Researcher: The target is a cupin type-2 domain-containing protein from Bacteroidota, and the starting design is an 85-residue minibinder.

Target sequence: MTKFEKGKVFKATEVIDYTDGGVVSKEFIHSNAGSVTVFSFDAGQGLSEHTAPYDALLQVIDGVMELTVEDKVFDIKSGESFVIPSGARHSVKANERFKMVITMIRG

Starting design: RIEELLEEYKDARETAAEIFGIGDEMKEDAVFVLVDDALVRISPNDLPVVVLFNDEVIEYSRSNFEGMSDEEIAEYAYEKVIASQ

Here is the predicted structure of the unmutated complex.
Amino acid sequence: MTKFEKGKVFKATEVIDYTDGGVVSKEFIHSNAGSVTVFSFDAGQGLSEHTAPYDALLQVIDGVMELTVEDKVFDIKSGESFVIPSGARHSVKANERFKMVITMIRG
Amino acid sequence: RIEELLEEYKDARETAAEIFGIGDEMKEDAVFVLVDDALVRISPNDLPVVVLFNDEVIEYSRSNFEGMSDEEIAEYAYEKVIASQ
Repeated sequence: MTKFEKGKVFKATEVIDYTDGGVVSKEFIHSNAGSVTVFSFDAGQGLSEHTAPYDALLQVIDGVMELTVEDKVFDIKSGESFVIPSGARHSVKANERFKMVITMIRG
Repeated sequence: RIEELLEEYKDARETAAEIFGIGDEMKEDAVFVLVDDALVRISPNDLPVVVLFNDEVIEYSRSNFEGMSDEEIAEYAYEKVIASQ
């Protein structure tokens, strides 16, 4: 169960701060139907290649994310989005710090 | 108090498994240390040190803690989290 306060106006970039040498996450929504989570990545952080069982909508809200999907490299800037297909191999790299929101729908 | 934090950790781990593809590595014999209001998970392998604080999940690579004992890791990880607030 997420503890994120509902019914209140917020800016996603202000909900989460960067931490030196780390990755921070906080859920906006979590249910059996899916999740919406905000992340911050300090420069030099990333995610090793993996797959997920559901499509993932990635929305960069600060900085630039380097996303590799099936060996193709994309730079995703603030205000831009990407849908990673279910089962596609992908990895993430923060050449500079960035924030993103990930939405996953189960089903 | 620890029980509440462990439940929050388990919920956060479920999300991480879906998004990050984290497998059964999170079942390793991990040490959990409570520092003030933070729960710190320290794995015996090279998995990140995980801090649960204020409904946030914070992960630091093990390279941040070279040469430290579990107690030193927990204290230092907490200091890093507090400094970022």

How does the binder sit?

Modeller: These structures and outcomes come from a prediction model, and real binding may differ. The binder's fourth strand pairs with a target strand, Val57 and Glu59 making backbone hydrogen bonds with target Ser25 and Val23. On the binder's first helix, Thr15 hydrogen-bonds to target Glu27 and His30, Glu18 forms a salt bridge with target Arg106, and Ile19 and Phe20 rest against target Phe39. Binder Tyr60, Lys80 and Ser84 meet the target loop running from Thr19 to Gly22.

Researcher: What does E56K do, in the fourth strand?

Modeller: It is predicted to be harmless, with no real gain, so the start remains the working design. Glu56 lies against target Val24 and Lys26, forming a salt bridge with the latter. Lysine gives up that bridge but also reaches target Ile16, while binder Asn54 gains a backbone hydrogen bond to Lys26. These changes may offset one another.

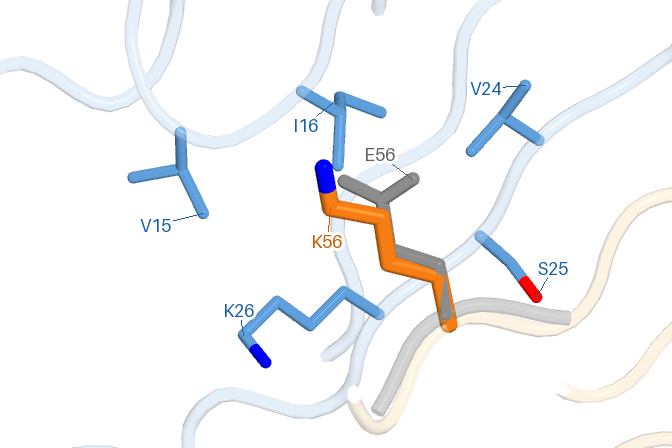
E56K near target Ile16, Val24 and Lys26, with the old side chain gray, the new one orange and target residues blue. In every panel, a dashed line is a polar contact in that particular model; some don't hold up in repeat predictions, and the text doesn't count them.

Researcher: And N64Q, in a loop?

Modeller: This mutant comes out ahead in the prediction and becomes the working design. Asn64 only grazes target Gly21, whereas glutamine hydrogen-bonds to its backbone. The extra methylene probably brings the amide within reach.

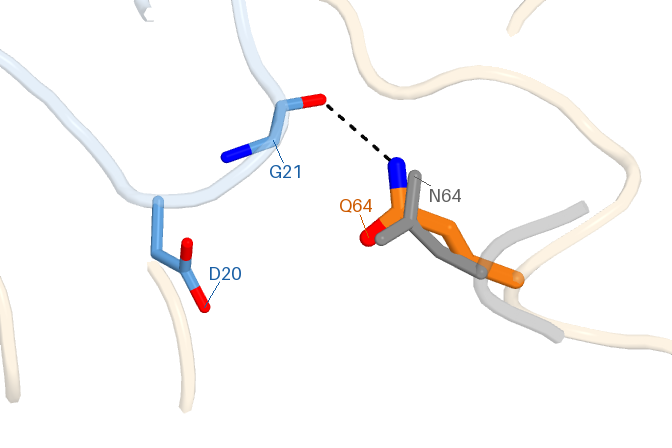
N64Q beside target Asp20 and Gly21.

Researcher: How does E56Q fare?

Modeller: The predicted effect is neutral, and Glu56 stays. In this working design, the glutamate touches target Val24 and Lys26. Glutamine keeps both and adds target Ile16. As with lysine, the negative charge seems dispensable when a long side chain remains.

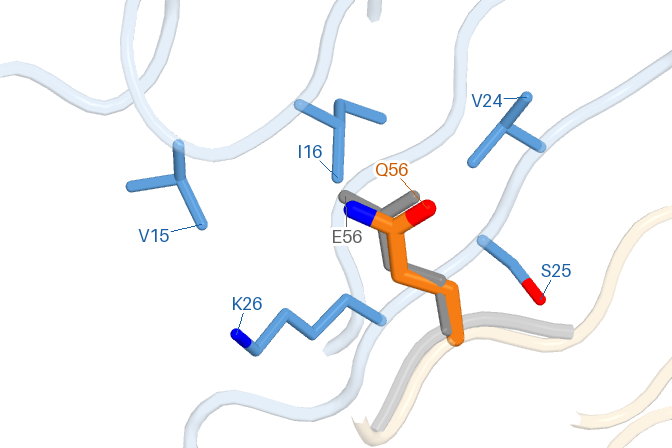
E56Q with target Ile16, Val24 and Lys26.

Researcher: What about E59F, further along that strand?

Modeller: It is predicted to improve binding greatly and is carried forward. Both residues make the same backbone pairing with target Val23. The new contacts appear on the first helix, where Ala12 meets target Glu27 and Phe20 meets target Val23. An aromatic ring may suit this partly nonpolar neighbourhood better than a carboxylate and help the helix settle, but Phe59's own contacts don't explain so large a gain.

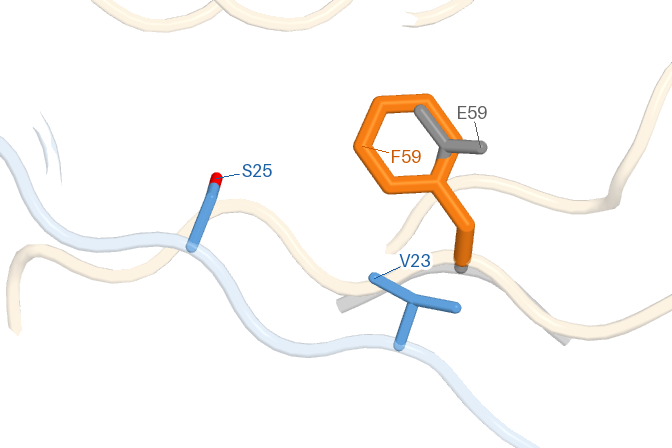
E59F alongside target Val23 and Ser25.

Researcher: What happens with D11S, on the first helix?

Modeller: The mutant is inferior by the score, so Asp11 stays. Aspartate rests against target His30, while serine hydrogen-bonds to target Glu27. Binder Glu18 gains contact with target Met104, but the helix contacts that arrived with Phe59 disappear, as does Thr15's bond to His30. The new bond may come at the expense of the helix's overall fit.

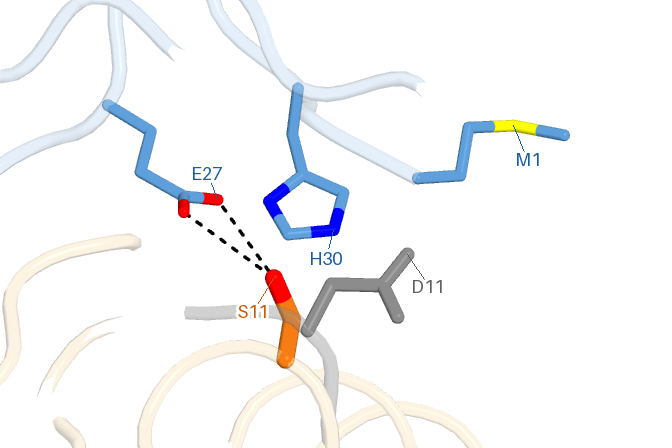
D11S near target Met1, Glu27 and His30.

Researcher: And V57A/K80H, in the fourth strand and third helix?

Modeller: The pair is predicted to be very harmful and is dropped. Ala57 preserves valine's backbone bonds to target Ser25, though with less bulk. Lys80 has a salt bridge and a hydrogen bond with target Asp20, which the shorter, mostly neutral histidine scarcely reaches. Binder Tyr60 also loses its hydrogen bond to target Thr19. A looser hold on that loop is a plausible cause, but the substitutions' effects can't be separated.

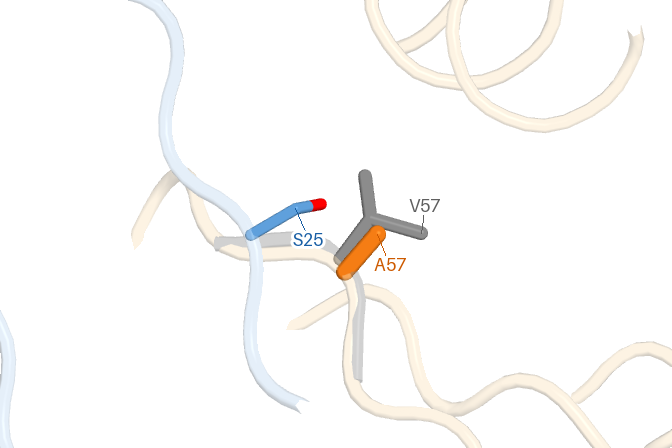
V57A opposite target Ser25.

Researcher: What does A12R do on the first helix?

Modeller: It comes out behind in the prediction and isn't kept. Arginine retains alanine's contact with target Glu27 and adds a salt bridge to it. However, binder Asp11 loses target His30, and binder Ile19 loses target Ile102. The bulky side chain may displace the helix enough to outweigh the charge pairing.

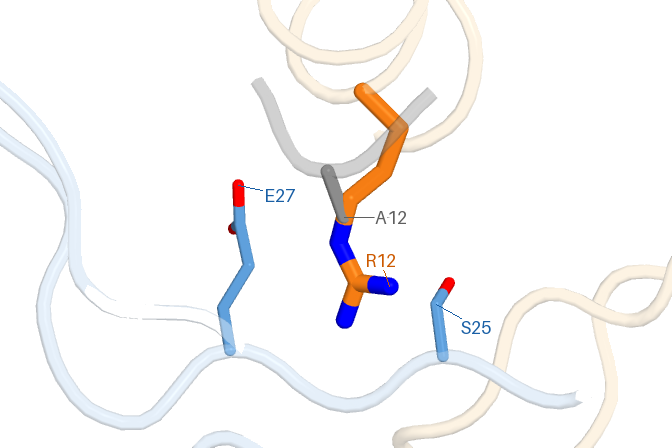
A12R beside target Ser25 and Glu27.

Researcher: How about F20Y, at the end of that helix?

Modeller: Predicted binding is about unchanged, and Phe20 stays. Either ring lies against target Val23 and Leu47, and the added hydroxyl finds no target partner. Binder Thr15's bond to target Glu27 and Glu18's salt bridge with target Arg106 both vanish, suggesting that neither is essential.

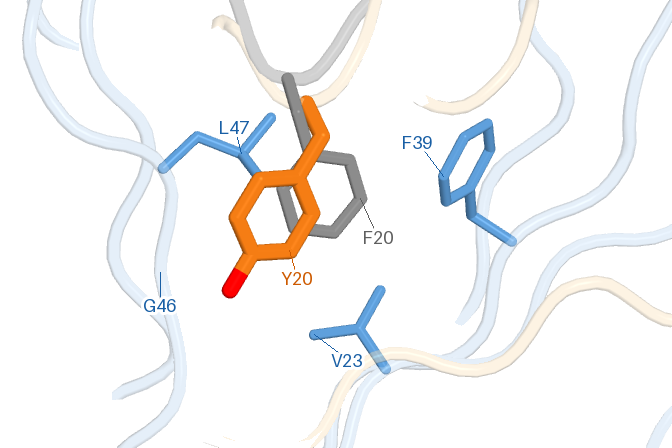
F20Y among target Val23, Phe39 and Leu47.

Researcher: What is the result for A12R/I19T?

Modeller: The predicted effect is strongly negative, so neither is retained. Arg12 again bridges to target Glu27, now touching target Met1. Ile19 contacts target Phe39 and Ile102 and makes a backbone hydrogen bond to target His50, but threonine keeps only Phe39. Since A12R alone costs less, a smaller, polar residue in this hydrophobic patch probably adds to the damage.

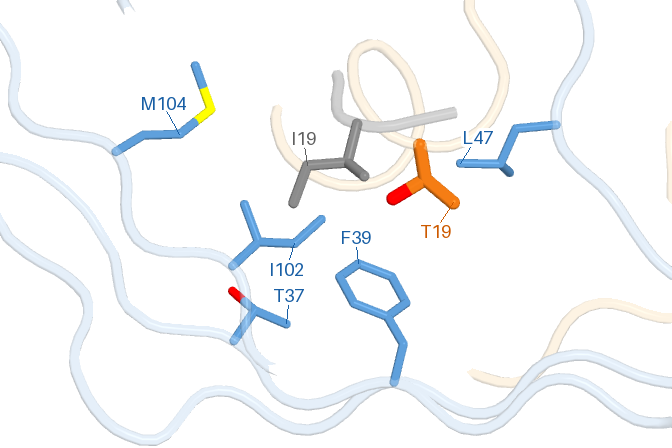
I19T facing target Phe39, Ile102 and Met104.

Researcher: And E18R, on the same helix?

Modeller: It is predicted to impair binding severely, and Glu18 stays. The salt bridge with target Arg106 gives way to two positive charges close together. Losing that bridge is tolerated in the F20Y mutant, so repulsion is the likelier explanation.

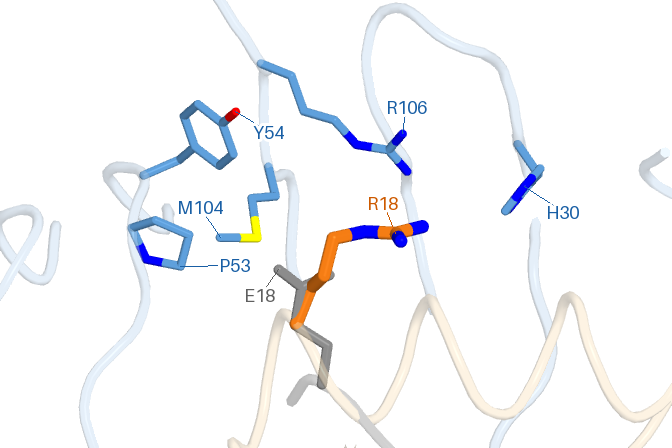
E18R near target His30, Met104 and Arg106.

Researcher: What about Y9H/F20M, both on the first helix?

Modeller: This mutant is superior by the score and becomes the working design. Tyr9 has no lasting target contact, whereas histidine meets target Thr2. Met20 keeps target Val23 and Leu47 and adds Phe39, perhaps because a flexible chain follows that hydrophobic surface more closely. Binder Glu8 also reaches Thr2, and Asp55 pairs with the backbone of target Met1, although Thr15 loses its hydrogen bonds to the target. Neither substitution can take the credit alone.

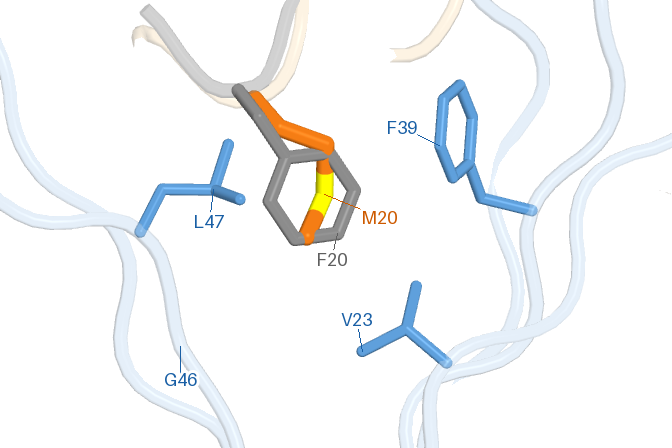
F20M among target Val23, Phe39 and Leu47.

Researcher: How does the fourth strand respond to E56Y/V57L?

Modeller: The predicted effect is negative, and both are discarded. Tyr56 trades the salt bridge with target Lys26 for contacts with target Val15 and Ile16, including a hydrogen bond to Val15's backbone. Leu57 still pairs with target Ser25 but loses another bond to it. Binder Glu8, His9 and Asp55 lose their new contacts with target Met1 and Thr2, so the added bulk may disturb the fit at the target's N-terminus.

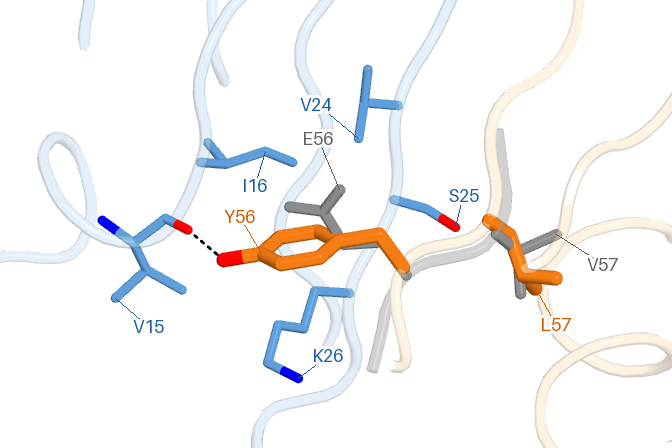
E56Y/V57L with target Val15, Ile16, Ser25 and Lys26.

Researcher: And N54H, in the loop before that strand?

Modeller: It comes out level in the prediction, so Asn54 remains. Both residues merely brush target Met1 and Thr2, which probably leaves little to gain or lose.

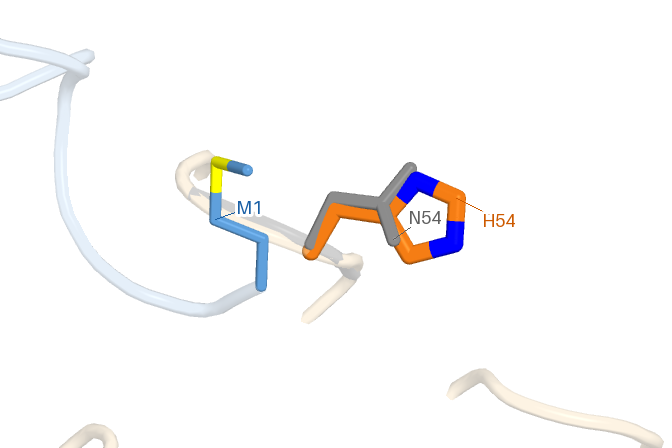
N54H next to target Met1.

Researcher: What does E56N/F59I do?

Modeller: It falls far behind in the prediction and is set aside. The shorter Asn56 keeps target Val24 but loses Lys26, salt bridge included, and binder Asp55 no longer pairs with target Met1. Ile59 preserves the backbone bond to target Val23. Lost reach at 56, the missing ring at 59, or both could be responsible.

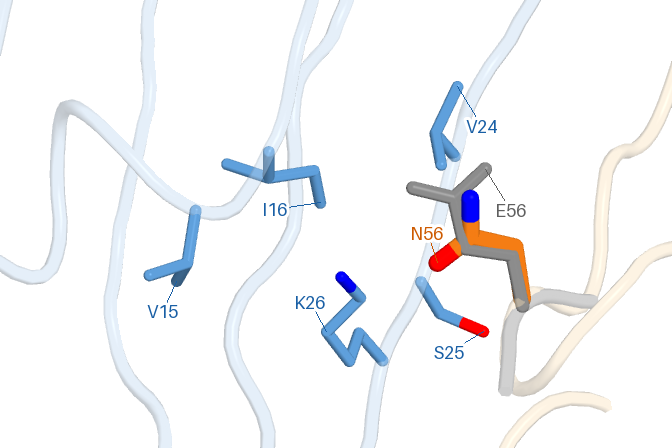
E56N near target Val24 and Lys26.

Researcher: And F59I/Q85G, which also changes the binder's C-terminus?

Modeller: This pair is predicted to impair binding greatly and isn't adopted. Ile59 again keeps its backbone bond to target Val23, while Gly85 loses only a faint touch on target Asp17. Both mutants containing F59I fare very poorly, which, together with E59F, suggests that the ring matters beyond simple hydrophobicity. Neither isolates F59I, though, and the contacts don't account for the drop.

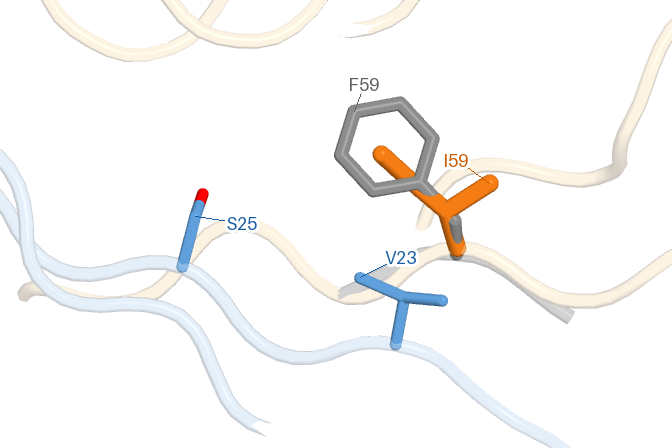
F59I alongside target Val23 and Ser25.

Researcher: What about the neighbouring substitution I58N?

Modeller: It is predicted to be harmful, so Ile58 stays. Both residues touch target Val24, but a polar amide is probably a poorer partner for valine, and asparagine favors strands less than isoleucine does. Binder Glu8 and Asp55 also lose contacts with the target's N-terminus.

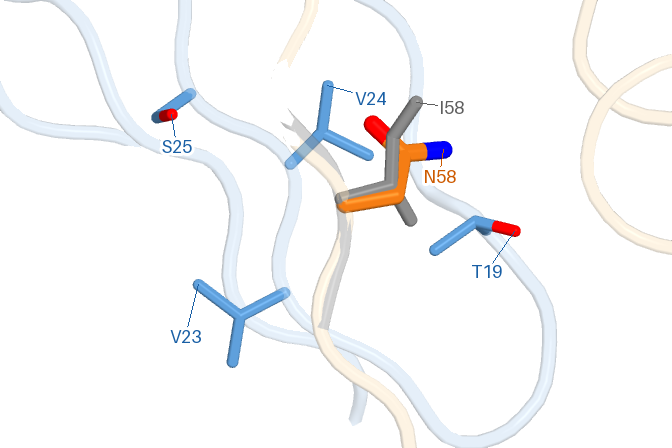
I58N with target Thr19, Val23 and Val24.

Researcher: How does G21K fare, in the loop after the first helix?

Modeller: The mutant is inferior by the score, and glycine is retained. Binder Gly21 hardly reaches target His50, while lysine lies against it and hydrogen-bonds to the backbone of target Thr51. However, binder Ile19 loses its backbone bond to His50. Glycine may permit a turn that positions this bond.

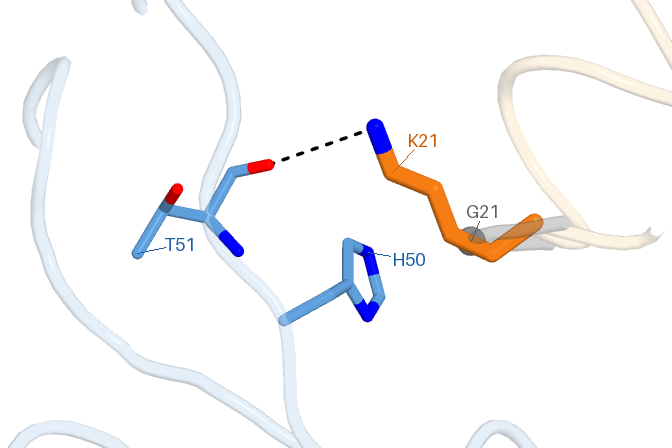
G21K beside target His50 and Thr51.

Researcher: Which design is best overall?

Modeller: The one carrying Y9H/F20M/E59F/N64Q, which comes out far ahead of the start and has a confidently predicted interface.

Final design: RIEELLEEHKDARETAAEIMGIGDEMKEDAVFVLVDDALVRISPNDLPVVVLFNDEVIFYSRSQFEGMSDEEIAEYAYEKVIASQ

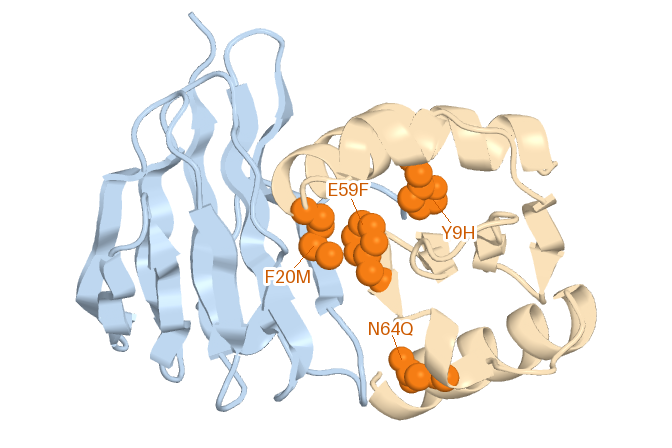
The whole final complex, with the target pale blue, the binder pale orange and side chains that differ from the start as orange spheres.

Researcher: What does this target want from a binder?

Modeller: The predictions favor a strand whose positions 57 and 59 pair with the backbone of target Ser25 and Val23. Along it, they prefer phenylalanine at 59, hydrophobic isoleucine at 58 against target Val24, and a long, flexible side chain at 56, whatever its charge. At the target's Thr19 to Gly22 loop, the favored design offers polar groups with reach: Tyr60, Gln64 and Lys80.

On the helix, they favor nonpolar Ile19 and Met20 around target Phe39, small Ala12 facing target Glu27, and Asp11 beside target His30, with glycine following at 21. His9 at the target's N-terminus is supported only together with Met20.

They argue against a positive charge at 18 near target Arg106, a bulky residue at 12, and small polar residues at 58 and probably 19. An added hydrogen bond or salt bridge is no assurance of better predicted binding, especially when it costs existing packing or backbone bonds.